An LTXXQ family protein and an antibody Fv: working through mutations at the interface

The residue to keep in view is an aspartate on a helix of the target, an LTXXQ motif family protein from Marinoscillum (the sequence may be one domain of it). In the starting model, the VH CDR3 closes around it.

Target: MNALKVTMFAALICLGYQGMAQRGSFDPAERVSQEKQNVLESMEDLTEDQQVVIDQIYENHLEKVQEITASTDGPSPEVREKMMVINKEKNELMKDVLSDEQYAKYEQLIARKGRGPRGK

Starting Fv (VH and VL): VH: EVQLVESGGGLVQPGGSLRLSCAASGFTISSAWIHWVRQAPGKGLEWVAYIYPSDGDTSYADSVKGRFTISADTSKNTAYLQMNSLRAEDTAVYYCARRKGDDNPFVSKLLALLPDYWGQGTLVTVSS VL: DIQMTQSPSSLSASVGDRVTITCRASQSIISFLAWYQQKPGKAPKLLIYSANRLHSGVPSRFSGSRSGTDFTLTISSLQPEDFATYYCQQNYGTPATFGQGTKVEIK

The two are predicted to dock like this:
Amino acid sequence: MNALKVTMFAALICLGYQGMAQRGSFDPAERVSQEKQNVLESMEDLTEDQQVVIDQIYENHLEKVQEITASTDGPSPEVREKMMVINKEKNELMKDVLSDEQYAKYEQLIARKGRGPRGK
Amino acid sequence: EVQLVESGGGLVQPGGSLRLSCAASGFTISSAWIHWVRQAPGKGLEWVAYIYPSDGDTSYADSVKGRFTISADTSKNTAYLQMNSLRAEDTAVYYCARRKGDDNPFVSKLLALLPDYWGQGTLVTVSS
Amino acid sequence: DIQMTQSPSSLSASVGDRVTITCRASQSIISFLAWYQQKPGKAPKLLIYSANRLHSGVPSRFSGSRSGTDFTLTISSLQPEDFATYYCQQNYGTPATFGQGTKVEIK
Repeated sequence: MNALKVTMFAALICLGYQGMAQRGSFDPAERVSQEKQNVLESMEDLTEDQQVVIDQIYENHLEKVQEITASTDGPSPEVREKMMVINKEKNELMKDVLSDEQYAKYEQLIARKGRGPRGK
Repeated sequence: EVQLVESGGGLVQPGGSLRLSCAASGFTISSAWIHWVRQAPGKGLEWVAYIYPSDGDTSYADSVKGRFTISADTSKNTAYLQMNSLRAEDTAVYYCARRKGDDNPFVSKLLALLPDYWGQGTLVTVSS
Repeated sequence: DIQMTQSPSSLSASVGDRVTITCRASQSIISFLAWYQQKPGKAPKLLIYSANRLHSGVPSRFSGSRSGTDFTLTISSLQPEDFATYYCQQNYGTPATFGQGTKVEIK
């Protein structure tokens, strides 16, 4: 009974887990890593020193994201507010590192799915 | 070809003064961070000071603040370290080192403390 | 000031050995960490910057890694020309600070 139950239970979990993994994850740390990769691959006019500094900006941002998620049990108004603050700080650093033209492209690259440009 | 040549080292008594020179070639010091780093005999490396000659940005280690002055003469492509009130613990090989600046001032500043070229060093001995 | 604690102070190794040197920062420095090699009577030579980026002309047997505030320099197969003193340096903030050095000696 126990061995057969465990085998059947493992098969059901495997199928469900596969389906959930294929739907993607809202892991904030994974999203940060994907954003960094997209920025570095899509912006072909970055100097070597700009790339080094952008790496450091994203590593710093990732550490802050991980600190916030490690200290909580999941999404909350407090987590959302903390994430908004550190995201603003990251973008201010990126604005300092990039030219105005580069920053405009950066903003387009990070503004995906359900976020439109601000009308002005 | 990048070259940094230090000169001006020698023997000096405690309380004395000495001026070190760092002559640069193969690049313009106005577009670079120029550092002094010292190494006491048989000891490790100690950062002393930097200058960014383009805007005169300087910084000093606490151990030398108020006694040492870093400066640059861009017309001679040369940086200097004026050392006053010398002490026995200032005895070291003094290296000039540079970090290439960047056109973006924030990128340049964030990488300022990472020298990419070092000179041969000049020995300063402070002894009575 | 940001203190850099390097270990070991010295080690003995044979040609072909895998050598690991560690450096710990007293606070977060992200990846603003460089490794230098210095031979007697010579200026330091940059090996690794940004924790894991190989400086131009440095052999691929040198590598760097980071875990939090712990940094590692690895020489995968020690060569005769690698017997030297190695220093880590943080370039995150002033004053720039170095580890005390690790002397790698022939066994």

That aspartate is D49 of the target. Its helix also presents E48, V52, V53, D55, Q56, E59, N60 and E63, and a second stretch adds D96, V97 and L98, so the site is strongly acidic with a small greasy patch. In the starting model, VH R99 formed a salt bridge with D49, while VH V107, L110 and L111 covered the valines. The VL lay further along the helix, with R53 paired to D55 and R66 to E59 and E63. Numbering is sequential along each chain, not Kabat. Structures and binding effects alike are computed, not measured, and could be mistaken. Each trial was compared with the baseline, meaning the best design so far.

1. Trial 1 combined VH N104->H with VL S31->D, and the pair was predicted to bind far worse. In the baseline, the N104 side chain in CDR3 hydrogen-bonded to the backbone of target D96 and V97; H104 packed against Q50 instead. In VL CDR1, S31 had hydrogen-bonded to E59, whereas D31 put a negative charge near that glutamate, and repulsion probably hurt. The pose also shifted, and VL R66 lost its salt bridge with E59. The baseline stayed as it was.

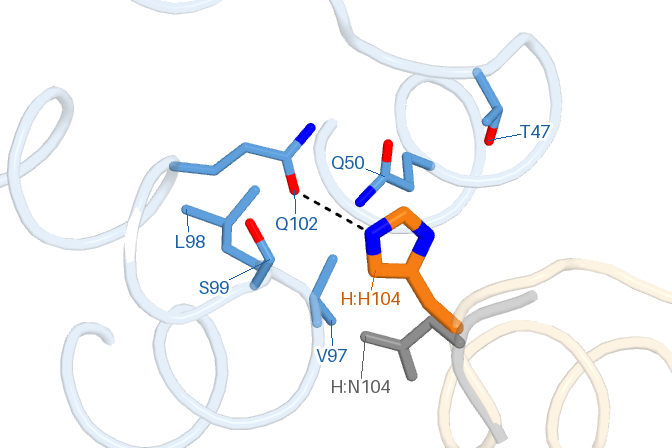
Trial 1, VH N104->H: old side chain gray, new one orange, target residues including Q50 and V97 blue, with the old binder laid onto the new pose. The close-ups each come from a single predicted structure, whose polar contacts are dashed; the discussion ignores those that don't recur across predictions.

2. Trial 2 paired VH N104->W with VL F32->Q and was inferior by the score, though not drastically. W104 packed on target Q50 and S99, and the asparagine's hydrogen bonds to the backbone of D96 and V97 were gone. A large, mostly nonpolar ring is probably a poor substitute for a small amide there. In VL CDR1, Q32 still packed on Q56 as F32 had, but the neighboring S31 lost its backbone hydrogen bond to Q56. The baseline was kept.

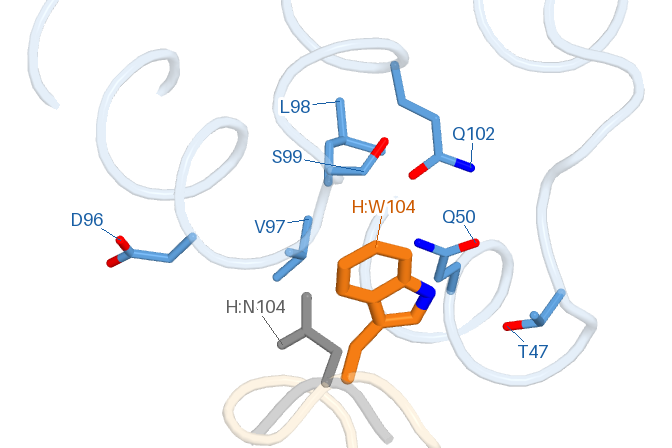
Trial 2, VH N104->W, with target residues including Q50, D96, V97 and S99.

3. Trial 3 joined VH D102->P + VL Y49->R, and was expected to reduce affinity severely. D102, in CDR3, had sat close to target D49, like charge facing like charge; Y49, a VL framework residue, had hydrogen-bonded to E48. Neither replacement could be placed with confidence, so the contacts do not explain the drop. On charge alone, an arginine near E48 might have looked promising. Neither mutation was carried forward.

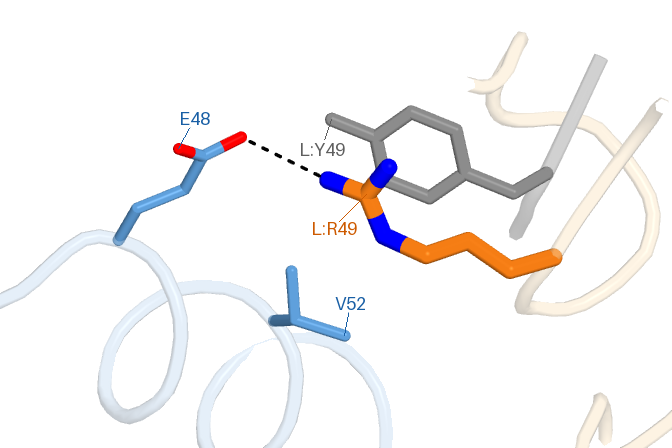
Trial 3, VL Y49->R, with target residues E48 and V52.

4. Trial 4 changed two neighbors in VL CDR1, I30->M + S31->Y, and the result was predicted to bind worse. I30 had packed across target Q56, E59 and N60, but M30 kept only N60. Y31 packed on Q56 and E59 without the hydrogen bonds S31 had made to them, and VL R66 lost its salt bridge with E59. Trading polar links for ring contact probably suited this charged stretch badly. The baseline did not change.

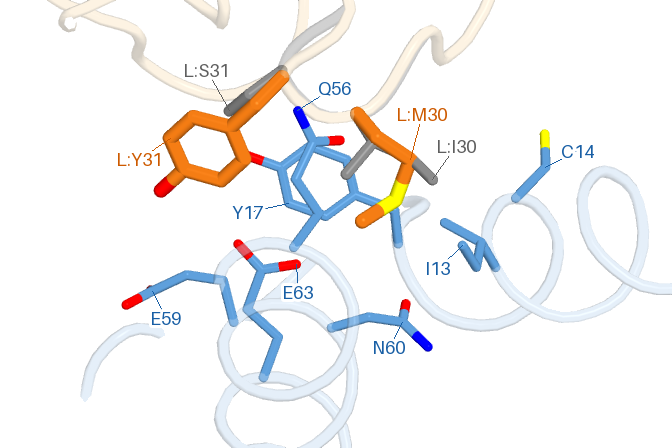
Trial 4, VL I30->M and S31->Y, with target residues including Q56, E59, N60 and E63; the old binder is laid onto the new pose.

5. Trial 5 put S50->G and R53->S together in VL CDR2, and by the score it was far inferior. S50 had made only slight contact with the target, and G50 did no more. R53 had packed on V52 and formed a salt bridge with D55; S53 held no steady contact. A short, uncharged serine cannot replace that ion pair, which plausibly accounts for much of the loss, though the two changes were not separated. The baseline remained in place.

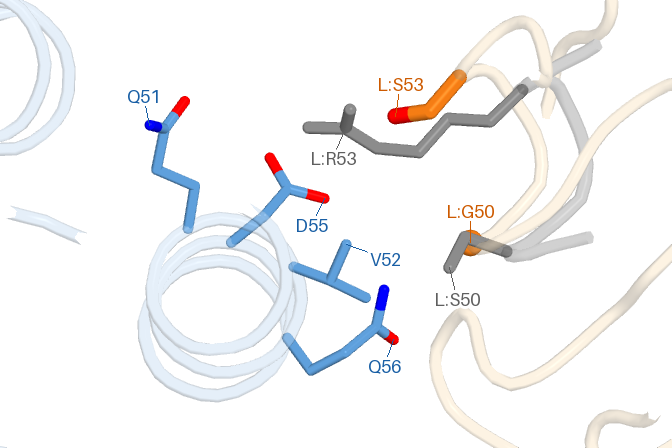
Trial 5, VL S50->G and R53->S, with target residues Q51, V52, D55 and Q56.

6. Trial 6 tested F106->N + L111->Y, both in VH CDR3. Predicted binding fell a long way. F106 had packed on target D96, and L111 on D49 and V53. With neither new side chain reliably positioned, the contacts cannot say which change mattered. One possibility is that asparagine and tyrosine, both more polar than what they replaced, gave up greasy cover. Both were dropped.

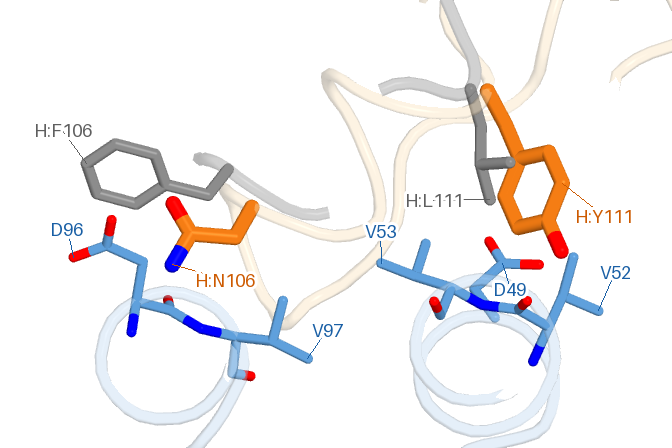
Trial 6, VH F106->N and L111->Y, with target residues D49, V52, V53, D96 and V97; the variant is laid onto the earlier design's pose.

7. Trial 7 combined VH L111->T with VL S31->T and was expected to reduce affinity greatly. T111 still packed on target D49 but no longer on V53, probably because threonine is shorter and less greasy than leucine. T31 only grazed Q56 and E59, where S31 had hydrogen-bonded to both. VL R53 also stopped packing on V52, while VL Y49 began to. The baseline held.

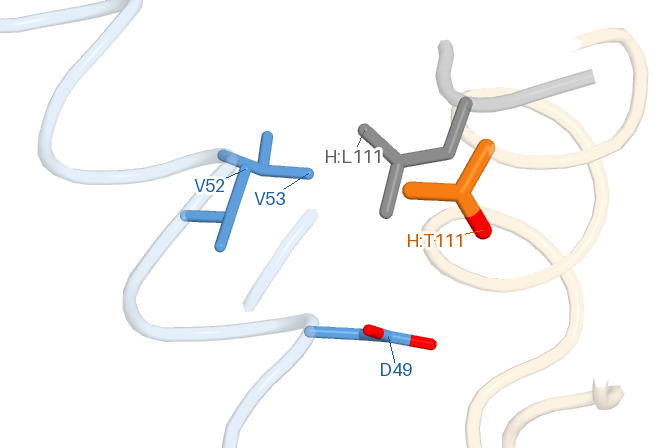
Trial 7, VH L111->T, with target residues D49, V52 and V53.

8. Trial 8 paired VH F106->I with VL S50->T, and the score was essentially level with the baseline. I106 packed on target D96 just as F106 had, so an aromatic ring does not seem essential there. T50 packed on V52 and Q56, which S50 had scarcely reached, yet this brought no clear predicted benefit. Neither mutation was adopted.

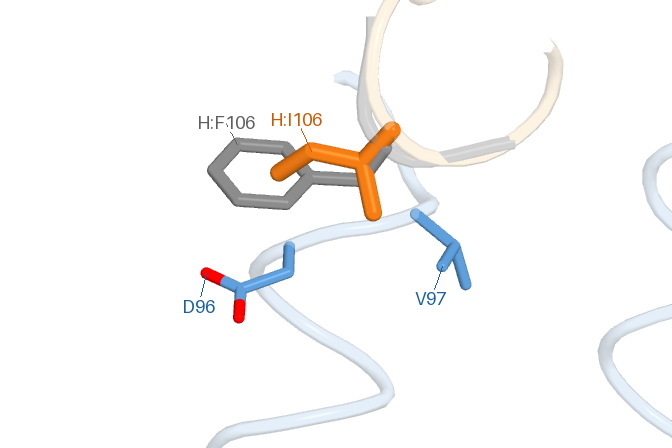
Trial 8, VH F106->I, with target residues D96 and V97.

9. Trial 9 made R99->Y + N104->G in VH CDR3 and was predicted to bind much worse. R99 had supplied the salt bridge to target D49, and N104 the side-chain hydrogen bonds to the backbone of D96 and V97. The model gave no trustworthy position for either new residue. Still, tyrosine carries no positive charge and glycine has no side chain to hydrogen-bond with, so losing both anchors is a reasonable guess at the cause. The baseline survived.

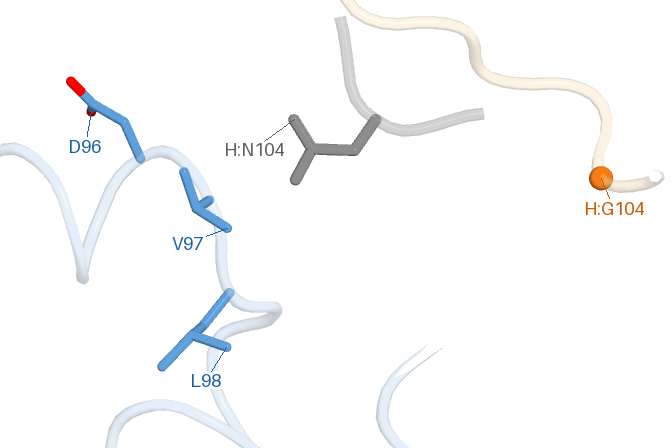
Trial 9, VH N104->G, with target residues D96, V97 and L98; the variant is laid onto the earlier design's pose.

10. Trial 10 brought back N104->H, now with L111->Y, again in VH CDR3. It was far inferior by the score. N104's hydrogen bonds to the backbone of target D96 and V97 were at stake, as was L111's packing on D49 and V53. Neither H104 nor Y111 was confidently placed, so the contacts leave the reason open, and the two effects cannot be separated. Nothing was carried forward.

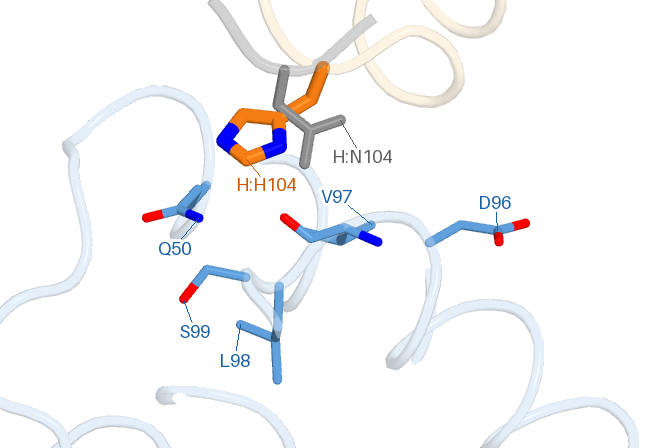
Trial 10, VH N104->H, with target residues Q50, D96, V97, L98 and S99.

11. Trial 11 changed I29->V in VH CDR1 and P115->I late in VH CDR3, and was predicted to bind better. Neither position touched the target steadily before or after. The one new contact was VH F106 packing on target L93. An indirect effect on loop shape is possible, but the contacts do not establish it, nor do they show which mutation helped. Both V29 and I115 entered the new baseline.

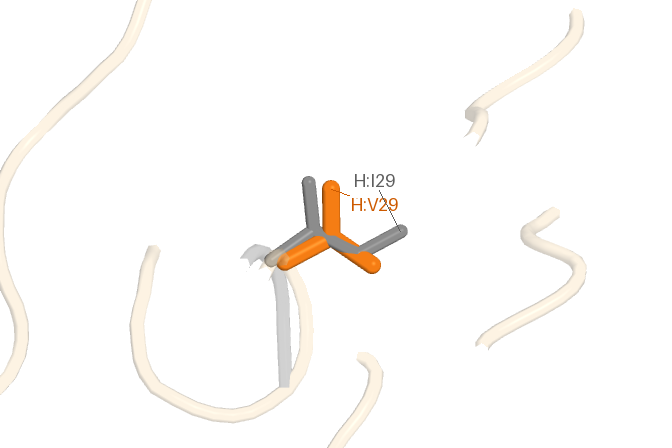
Trial 11, VH I29->V; no target residue is close enough to be drawn.

12. Trial 12 placed I30->T + S50->W in the VL, and affinity was expected to drop sharply. T30 hydrogen-bonded to and packed on target Q56 but gave up E59 and N60. W50 packed on V52 and Q56 and hydrogen-bonded to D55, yet VL S31 lost its hydrogen bond to E59. The new contacts alone would not suggest so poor a result; the bulk of tryptophan may have disturbed its surroundings. The trial 11 baseline stood.

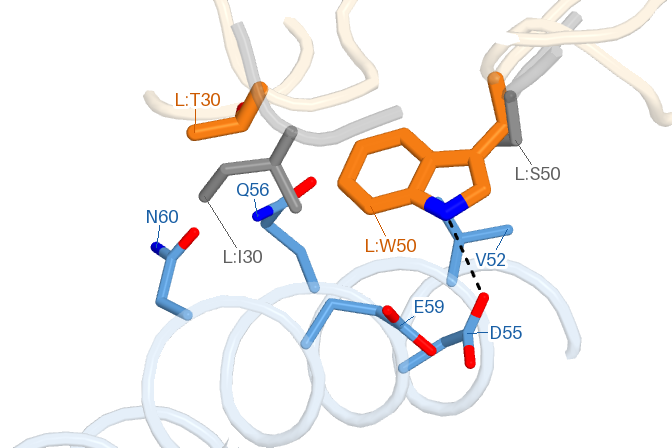
Trial 12, VL I30->T and S50->W, with target residues V52, D55, Q56, E59 and N60.

13. Trial 13 introduced two arginines, VH F106->R and VL I30->R, with no meaningful change in predicted binding. F106 had packed on target L93, D96 and V97; R106 kept only D96, while VH N104 picked up packing on V97. R30 made just slight contact with Q56, E59 and N60. Positive charge was probably tolerable beside so many acids, even though neither arginine formed a salt bridge. The baseline was left alone.

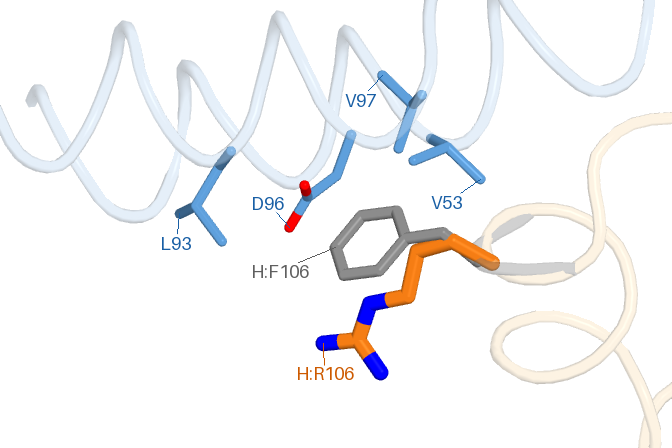
Trial 13, VH F106->R, with target residues V53, L93, D96 and V97.

14. Trial 14 combined VH D102->S with VL F32->N, and it was superior by the score. D102 had set its negative charge close to target D49; S102 packed on D49 and hydrogen-bonded to it. N32 kept the packing on Q56 and added a hydrogen bond, while the backbone hydrogen bond of VL S31 moved from Q56 to E59. Relief of like-charge repulsion at D49 probably contributed, though the trial did not isolate it. S102 and N32 joined V29 and I115 in the baseline.

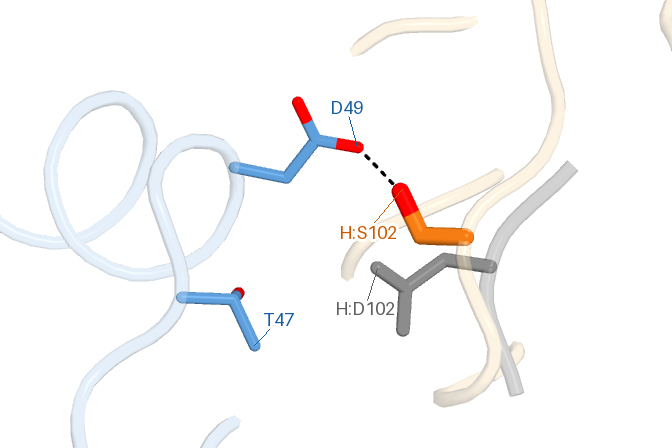
Trial 14, VH D102->S, with target residues T47 and D49.

15. Trial 15 tried VH F106->I again, alongside the reversion VL N32->F, and came out about even with the baseline. I106 packed on target M8 and D96. F32 packed on K5, F9 and Q56 but gave up N32's hydrogen bond to Q56, and VL S28 lost one to E63. The new greasy contacts may have offset the lost polar ones. Neither mutation was kept.

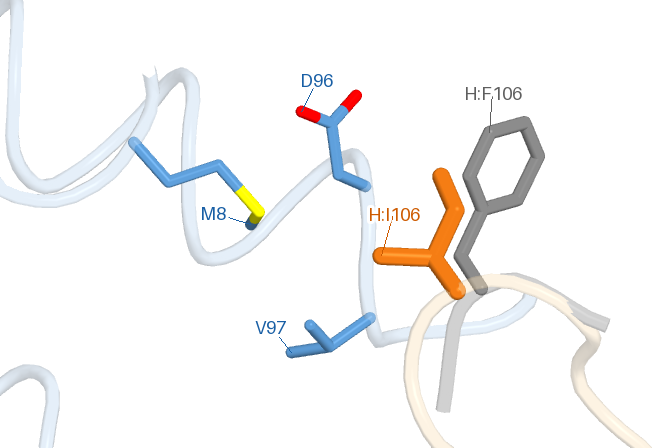
Trial 15, VH F106->I, with target residues M8, D96 and V97; the old binder is laid onto the new pose.

The best design overall was therefore the one from trial 14, carrying VH I29->V, D102->S and P115->I with VL F32->N. It was predicted to bind far better than the starting Fv.

Final Fv (VH and VL): VH: EVQLVESGGGLVQPGGSLRLSCAASGFTVSSAWIHWVRQAPGKGLEWVAYIYPSDGDTSYADSVKGRFTISADTSKNTAYLQMNSLRAEDTAVYYCARRKGSDNPFVSKLLALLIDYWGQGTLVTVSS VL: DIQMTQSPSSLSASVGDRVTITCRASQSIISNLAWYQQKPGKAPKLLIYSANRLHSGVPSRFSGSRSGTDFTLTISSLQPEDFATYYCQQNYGTPATFGQGTKVEIK

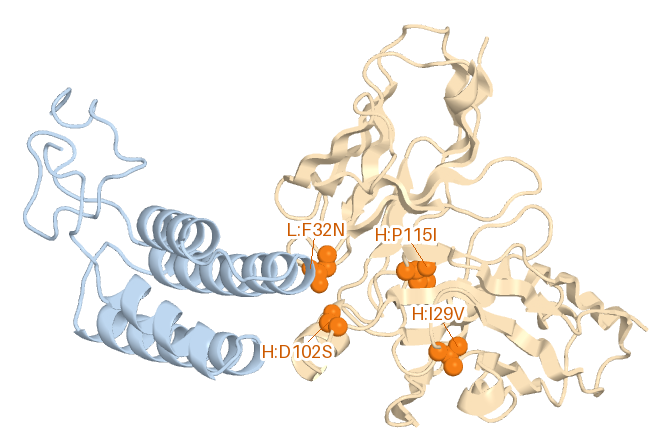
The whole final complex, target pale blue and binder pale orange, with side chains that differ from the start as orange spheres.

What does this target want from a binder? Around D49, the predictions favor positive charge, from VH R99 and K100, and a small polar residue at VH 102 rather than an acid. Removing the acid was not enough by itself, since proline there did badly, albeit alongside VL Y49->R. VH 104 favors asparagine: histidine, tryptophan and glycine all accompanied losses, though always with a second mutation. VH 111 favors leucine over tyrosine or threonine for covering V53, with the same caveat. VH 106 is more forgiving, since isoleucine and arginine both held level, while asparagine appeared only in a poor pair.

On the VL side, the predictions favor keeping R53 for D55 and V52, and serine at 31 for its hydrogen bonding to E59; aspartate, tyrosine and threonine there all came with losses. Position 30 accepted arginine in a neutral pair, so isoleucine is not clearly required. Position 32 worked with asparagine or phenylalanine, and position 50 is better left small. Above all, avoid placing acids against this acidic helix, and avoid giving up its salt bridges. The gain from VH 29 and 115 is a reminder that residues away from the target can matter too, for reasons the contacts do not reveal.